An arginine on a target loop was the most distinctive residue of the site, surrounded in the starting model by aspartates and tyrosines of an antibody Fv. The target was the uncharacterized 12.4 kDa protein from the nrdA-td intergenic region of phage T4. All structures and outcomes were computed, not measured by experiment.

Target sequence: MTNYSSVGRLCRVVNKYKSDFDVNIHRGTFWGNYVGKDAGSREAAIELFKKDFIRRIKSGEITKAHLEPLRGMRLGCTCKPKPCHGDIIAHIVNRLFKDDFQVEDLCN

Starting Fv: VH: QVQLVQSGAEVKKPGASVKVSCKASGYIFKQDYSHWVRQAPGQGLEWMGRIVPLFGSTKYAPRLQDRVTMTRDTSTSTVYMELSSLRSEDTAVYYCARDGGTDPMAYWGQGTTVTVSS VL: DVVMTQSPLSLPVTLGQPASISCKSSQSLVDYDGNTYLHWFQQRPGQSPRRLIYKASDRASGVPDRFSGSGSGTDFTLKISRVEAEDVGVYYCMQNYDEPLTFGQGTRLEIK

A model of the two together, with the target as the first chain:
């Protein structure tokens, strides 16, 4: 892992076929979208993921220690430019590690 | 160059436990899964579970979850699988396998033969 | 659990001829991201399994182009366009769509 990827950059999603990436977020990994199974649309699957992801963070199932390694990282997916669950992950990581932001501040 | 080197063959009696190690070289601990897969003589492959070496998070096959424990030591780049209450049916070659970025089970250890006999 | 069913279980093939192995899953392995979570592994006699095909159709690094994978949903095929002596071994399909990860029973390819 190089410091270049994490220094001064936001966590963000990239298309793995068009860019180098740091962390795989597809199904089959810790970061996969498993609750979106059978949701009926991409948008529905992402919304289910968002609700579940925030719930798991607020409950302590996913901690800041799990999320910190994602700071500044390129999350690899095949979805971009279409929306993907990685957008939720990246947004939350970028918010949680700002000064004064607390887990309790997360909104659905 | 990624290499997975497993501990040596073991002979055990029924009721004992076995702990197999898998040391990775050429690869730094990441969030990629490390898997354990076993193969009984003349049989197919059976997934036993996986561990995330960075976090220590595990998931086990339901058939084995009462008897299997996976751990890791980040300082030595080693993952471990322990199987307790051994039976003759546990006689198998035990493989560690590691994801490689987007590709599951991209790297495989040489296998560890565990023989359980009375 | 997702059940993976391979056929045939034994596949004798004449050297230089094509071979085809079927794998069927008990549920769809395609996610909303458009990826297919079906993979193929090769195990030569006396060796560990090794990567062969990922995401139904993507050849792993170092795999000759005579190997190809195809399929969608629940029905998948591994093809070898011209079987060589080094292709002898057992071929497994595997899914990582759901945990527990599951393998097919294996297809033993032999030269007749």
């Amino acid at each position: 892992m190089t410091n270049y990827s994490s220094v001064g950059r936001l966590c963000r999603v990239v298309n793995k076929y068009k860019s180098d990436f740091d962390v795989n977020i597809h199904r089959g990994t810790f970061w996969g979208n498993y609750v979106g199974k059978d949701a009926g649309s991409r948008e529905a699957a992402i919304e289910l993921f968002k609700k579940d992801f925030i719930r798991r963070i607020k409950s302590g199932e996913i901690t800041k220690a799990h999320l910190e390694p994602l700071r500044g990282m390129r999350l690899g997916c095949t979805c971009k430019p279409k929306p993907c669950h990685g957008d939720i992950i990246a947004h939350i990581v970028n918010r949680l590690f700002k000064d004064d932001f607390q887990v309790e501040d997360l909104c659905n | 160059q990624v290499q997975l080197v497993q501990s040596g063959a073991e002979v055990k009696k029924p009721g004992a436990s076995v702990k197999v190690s898998c040391k990775a070289s050429g690869y730094i601990f990441k969030q990629d899964y490390s898997h354990w897969v076993r193969q009984a003589p003349g049989q197919g492959l059976e997934w036993m579970g996986r561990i995330v070496p960075l976090f220590g998070s595990t998931k086990y096959a339901p058939r084995l979850q009462d008897r299997v424990t996976m751990t890791r030591d980040t300082s030595t780049s080693t993952v471990y699988m322990e199987l307790s209450s051994l039976r003759s049916e546990d006689t198998a070659v035990y493989y560690c396998a590691r994801d490689g970025g987007t590709d599951p089970m991209a790297y495989w250890g040489q296998g560890t033969t565990v023989t359980v006999s009375s | 659990d997702v059940v993976m069913t391979q056929s045939p279980l034994s596949l004798p093939v004449t050297l230089g001829q094509p071979a085809s192995i079927s794998c069927k899953s008990s549920q769809s392995l395609v996610d909303y991201d458009g990826n297919t979570y079906l993979h193929w592994f090769q195990q030569r006699p006396g060796q560990s399994p090794r990567r062969l095909i990922y995401k139904a159709s993507d050849r792993a690094s170092g795999v000759p182009d005579r190997f190809s994978g195809s399929g969608s949903g629940t029905d998948f095929t591994l093809k070898i366009s011209r079987v060589e002596a080094e292709d002898v071994g057992v071929y497994y399909c595997m899914q990582n769509y759901d945990e527990p990860l599951t393998f097919g029973q294996g297809t033993r390819l032999e030269i007749k």

Numbering runs sequentially along each chain. Binder residues carry VH or VL; all others belong to the target. The parent is the best design so far.

## Round 1

VH Q31M/S57D replaced a glutamine hydrogen-bonded to W31 and a serine grazing F30 and H66. The variant was predicted to be a stronger binder and became the parent. Methionine packed against V23, W31, P69 and L70, while aspartate met F30 and hydrogen-bonded to H66. Covering the nonpolar patch, adding the polar bond, or both probably helped.

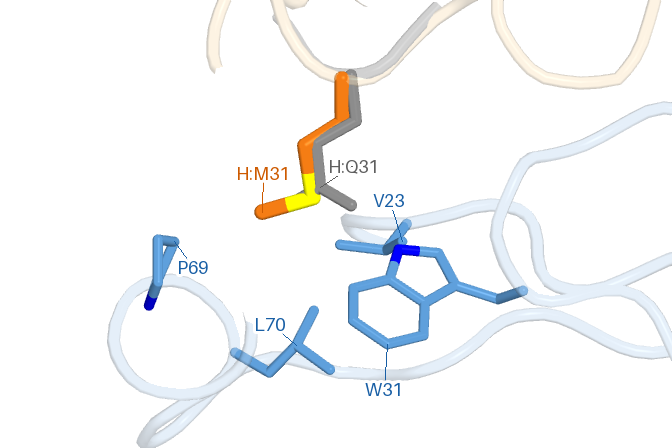
VH Q31M, with the old side chain gray, the new one orange, and target V23, W31, P69 and L70 blue. Only one of the repeated predictions is pictured each time, with dashes for its possible hydrogen bonds; the text follows the consensus of the predictions, so the two can differ.

## Round 2

VH F29S/VL Y37F changed residues resting on V23 and R27, respectively. With these edits, the Fv was expected to bind worse. Serine made no lasting contact, phenylalanine lay against H26 and R27, and the VL D31 salt bridge to R27 disappeared. Losing the VH ring or the VL hydroxyl could have been responsible.

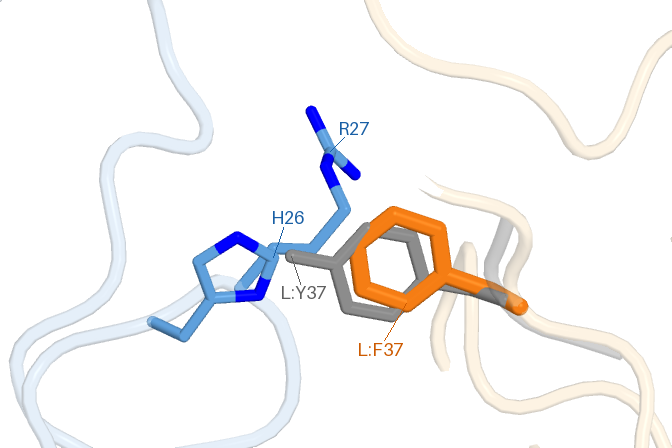
VL Y37F beside target H26 and R27.

## Round 3

VL N35D/N96S altered one asparagine hydrogen-bonded to T78 and another brushing R27 and G28. Adding them made predicted binding far weaker. Aspartate lost the T78 bond, serine only grazed R27, and VH Y33 left F30. Aspartate lacks asparagine's side-chain donor and adds charge to an already acidic loop, which may have mattered.

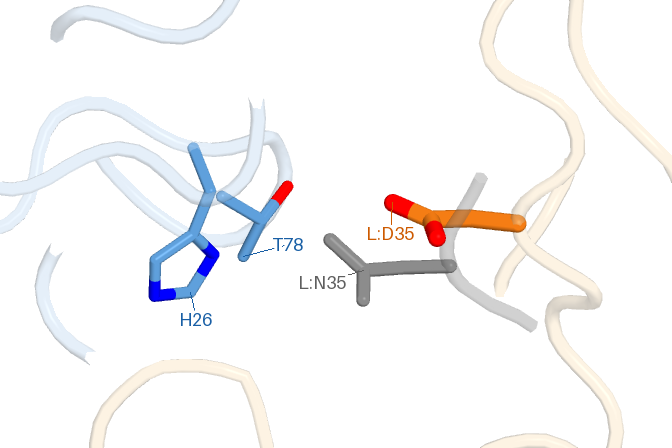
VL N35D beside target H26 and T78.

## Round 4

VH D57P/VL N96S replaced the aspartate engaging F30 and H66 and the asparagine near R27 and G28. The variant was modelled as a far weaker binder than the parent. Proline held no steady contact, and serine remained marginal. Proline cannot reproduce the H66 bond and may have distorted the loop, although VL N96S also featured in round 3.

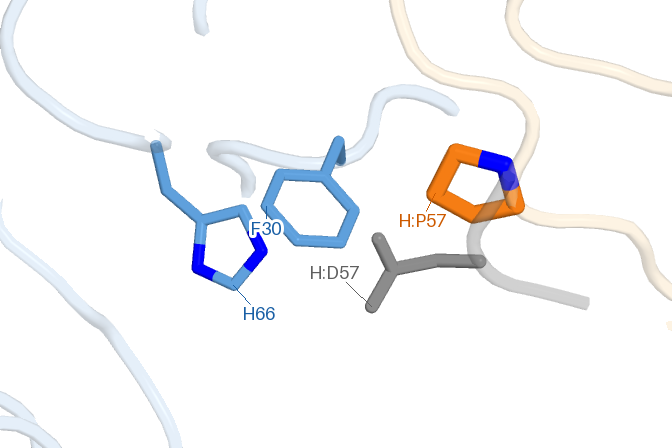
VH D57P beside target F30 and H66.

## Round 5

VH D32A/V52I/G101R changed an aspartate without steady contacts, a valine on F30, and a glycine whose backbone bonded to N24. With these edits, the Fv was predicted to bind slightly better, and all were kept. Arginine retained the N24 bond, formed a salt bridge with D20, and lay along F21 while bonding to its backbone. Alanine stayed unengaged and isoleucine remained on F30, making arginine a plausible but unproven source of the gain.

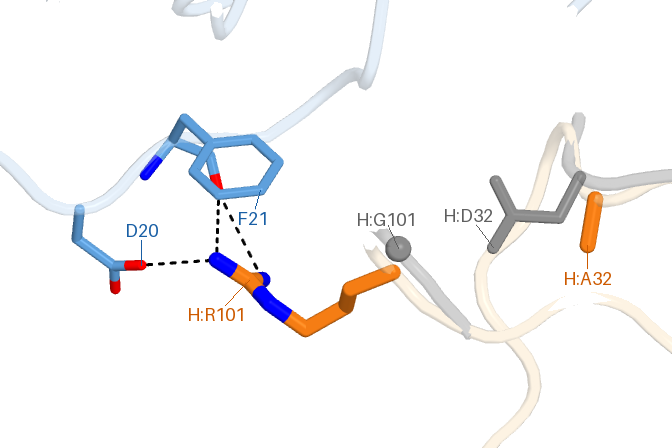
VH G101R/D32A with target D20 and F21.

## Round 6

VH K30A/VL P100L replaced a lysine skimming P69 and M73 and a proline with no lasting target contact. Adding them tightened computed binding, and both were carried forward. Neither new residue engaged the target, so direct contacts did not explain the gain. Elsewhere, VL Y37 bonded to H26 and VL D33 gained contacts with H26 and T78, while VL D98 lost its salt bridges to R27 and K37, suggesting that the loops resettled.

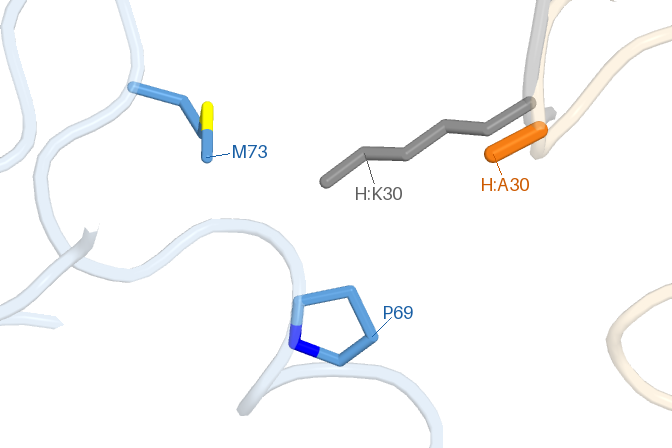
VH K30A with target P69 and M73.

## Round 7

VH Y33S/VL E99I changed a tyrosine packed and hydrogen-bonded along the G28–F30 stretch and a glutamate against Y34. The variant was about equal to the parent in predicted binding and was not kept. Serine merely brushed G28, while isoleucine stayed on Y34. New packing of VH F55 and VH D57 against F30 may have offset the missing ring.

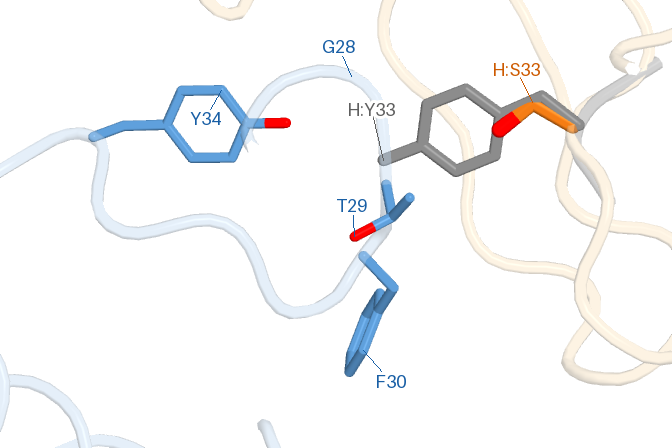
VH Y33S with target G28, T29, F30 and Y34.

## Round 8

VH A32D/VH I52L/VL N35D altered an unengaged alanine, the isoleucine on F30 and the asparagine bonded to T78. With these edits, the Fv was expected to bind far worse. Leucine kept F30 and VL D35 kept the T78 bond, so losing that bond could not be a general explanation for VL N35D variants. Added negative charge may have unsettled the interface, where VH R101 lost D20 and both VH M31 and VH F55 left W31.

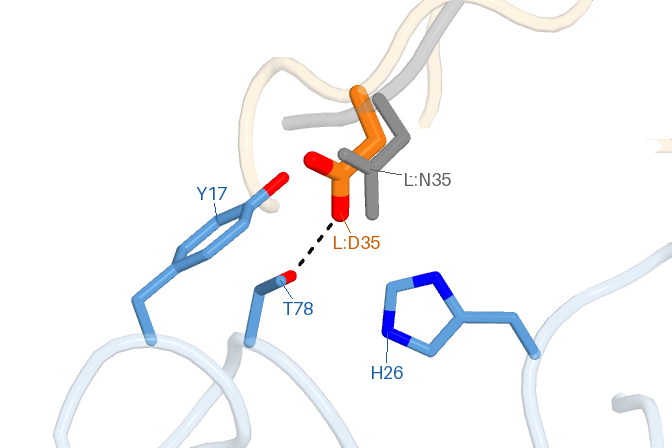
VL N35D with target Y17, H26 and T78.

## Round 9

VH A32G/VL Y37F replaced the same alanine and the tyrosine that bonded to H26 and lay against H26 and R27. Adding them greatly weakened modelled binding. Phenylalanine retained only R27, and VL D31 lost its hold on that arginine. The missing hydroxyl and glycine's flexibility were both plausible causes.

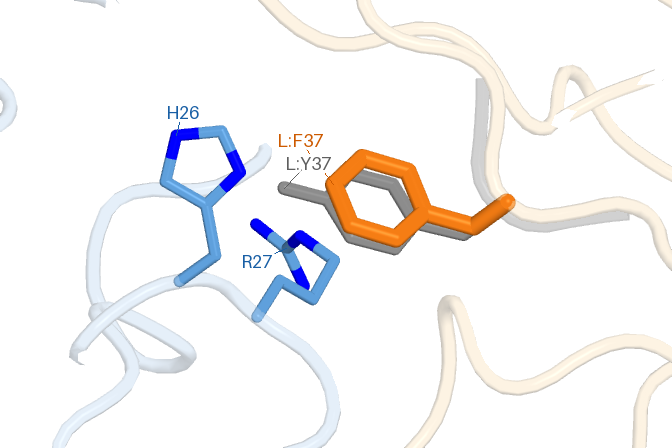
VL Y37F with target H26 and R27.

## Round 10

VH Y33H/VL Y32E changed the tyrosine along G28–F30 and another that rested on R42 and A45, its backbone bonded to R42. The variant was a weaker predicted binder than the parent. Histidine touched T29 and bonded to the G28 and F30 backbones, but glutamate scarcely reached R42 or A45. Reduced packing may have been costly, and the glutamate formed no compensating salt bridge.

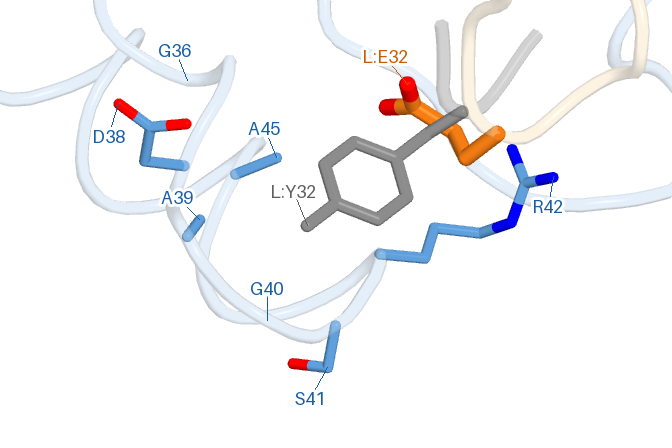
VL Y32E near target S41, R42 and A45.

## Round 11

VH R101K/VL Y37F/VL E99Q altered the arginine paired with D20, the tyrosine bonded to H26 and the glutamate on Y34. With these edits, the Fv was predicted to bind worse. All three replacements preserved their packing, but lysine missed D20 and phenylalanine could not bond to H26. Even conservative edits had probably removed useful polar contacts.

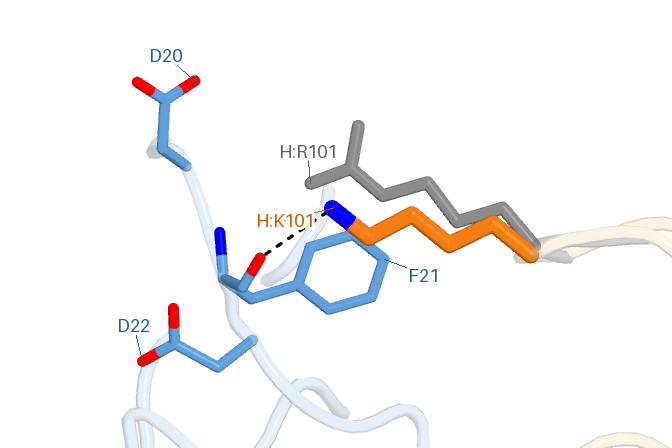
VH R101K with target D20, F21 and D22.

## Round 12

VH M31S/VH R101N/VL D31E replaced the methionine on W31, P69 and L70 and the salt-bridge partners of D20 and R27. Adding them made computed binding far weaker. Serine only grazed W31, asparagine kept F21 and N24 but lost D20, and glutamate preserved the R27 bridge. The shortened VH side chains were therefore the likelier causes.

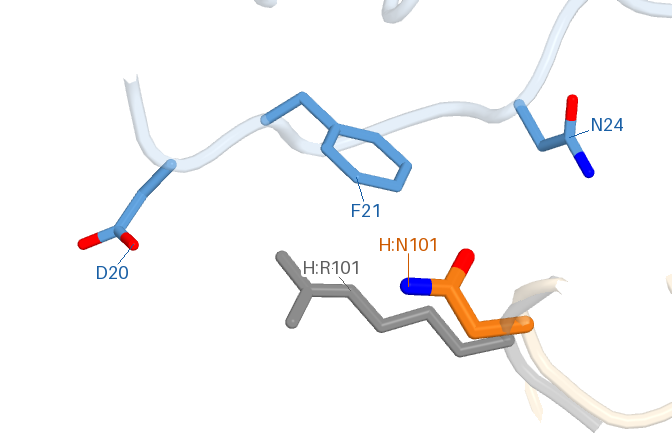
VH R101N with target D20, F21 and N24.

## Round 13

VL Y32H/Y97W changed one tyrosine on R42 and A45 and another on R27 and K37. The variant was essentially no different in predicted binding, and the parent stayed. Histidine shifted to S41, while tryptophan reproduced the old contacts. VL D31 lost its R27 salt bridge, perhaps balanced by a new one between VL D33 and R42.

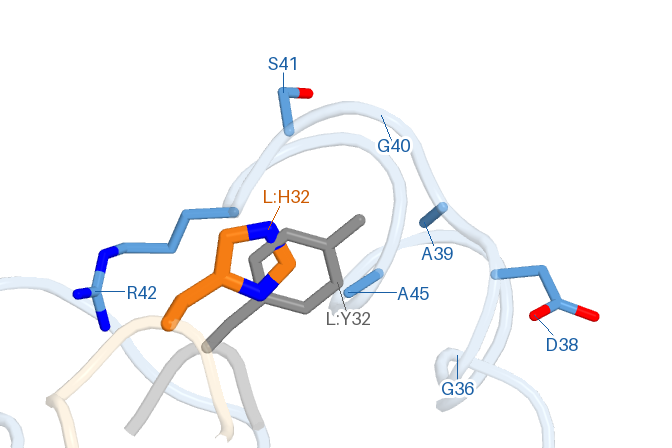
VL Y32H near target S41, R42 and A45.

## Round 14

VH P104F/VL Y32F/VL N35D replaced an unengaged proline, the tyrosine on R42 and A45, and the asparagine bonded to T78. With these edits, the Fv was expected to bind worse. VH F104 reached G28 and both VL replacements kept their partners, so local contacts did not explain the decline. Indirect effects were possible, as VH R101 lost its bonds to D20 and N24.

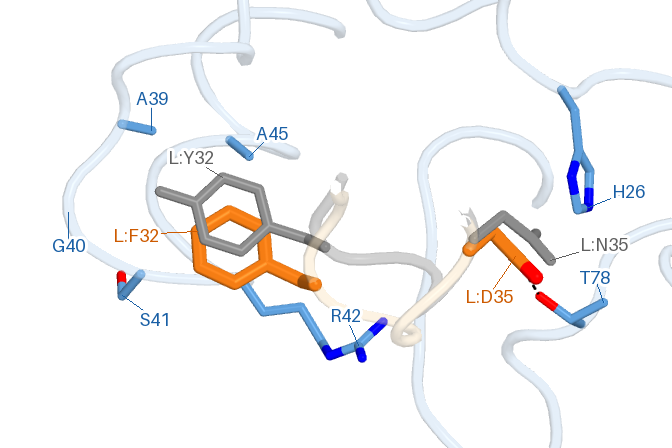
VL Y32F/N35D with target H26, S41, R42, A45 and T78.

## Round 15

VL D31Q/Y37F/K55Y altered the aspartate paired with R27, the tyrosine bonded to H26 and a lysine near the like-charged K16. Adding them made modelled binding far weaker. Glutamine offered R27 only a hydrogen bond, phenylalanine left H26, and the new tyrosine found no steady partner. These losses apparently outweighed any relief of repulsion.

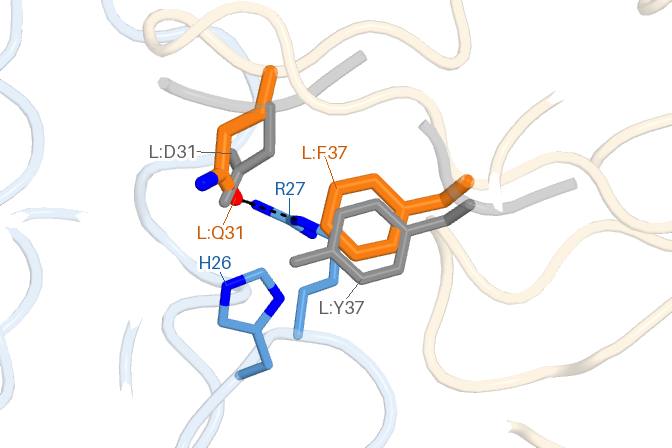
VL Y37F/D31Q with target H26 and R27.

## Round 16

VH Y27F/VL Y32K changed a tyrosine without lasting contacts and the one on R42 and A45. The variant was predicted to be a weaker binder than the parent. Phenylalanine remained unengaged, while lysine touched S41 and bonded to the A39 backbone. Positive charge near R42 may have displaced the loop, since VL D31 also lost R27.

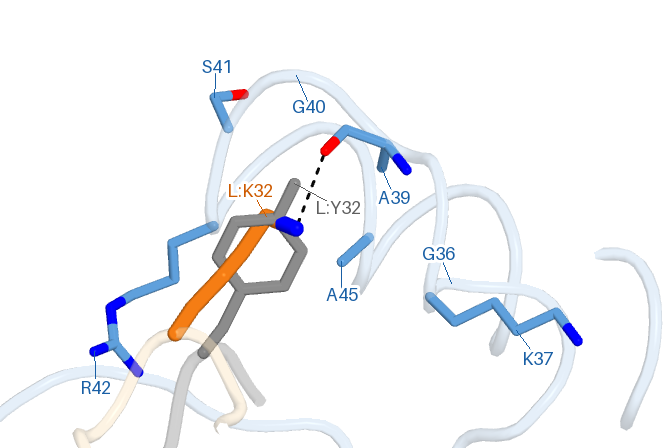
VL Y32K near target A39, S41, R42 and A45.

## Final design

The best design came from round 6, combining VH K30A/Q31M/D32A/V52I/S57D/G101R with VL P100L. It was predicted to bind far better than the start, with a confidently modelled interface.

Final Fv: VH: QVQLVQSGAEVKKPGASVKVSCKASGYIFAMAYSHWVRQAPGQGLEWMGRIIPLFGDTKYAPRLQDRVTMTRDTSTSTVYMELSSLRSEDTAVYYCARDGRTDPMAYWGQGTTVTVSS VL: DVVMTQSPLSLPVTLGQPASISCKSSQSLVDYDGNTYLHWFQQRPGQSPRRLIYKASDRASGVPDRFSGSGSGTDFTLKISRVEAEDVGVYYCMQNYDELLTFGQGTRLEIK

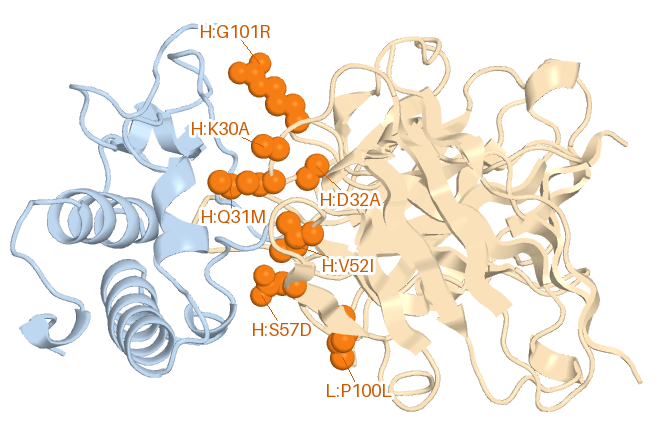
The final complex, with the target pale blue, the binder pale orange, and side chains differing from the start as orange spheres.

In VH, the predictions favored a long nonpolar side chain at VH 31 against W31, P69 and L70, aspartate at VH 57 for H66, and arginine at VH 101 to reach D20 across F21. An aliphatic residue at VH 52 covered F30. In VL, they favored an acid at VL 31 facing R27, neutral asparagine at VL 35 beside T78, and tyrosine at VL 37 against H26 and R27. Serine at VH 33, histidine at VL 32 and tryptophan at VL 97 were tolerated in the combinations tried.

The predictions disfavored every variant containing VL N35D, VL Y37F or VL N96S, as well as those with a charge at VL 32, proline at VH 57, or shorter residues at VH 31 or VH 101. Because edits always came in groups, each single-position preference remained an inference.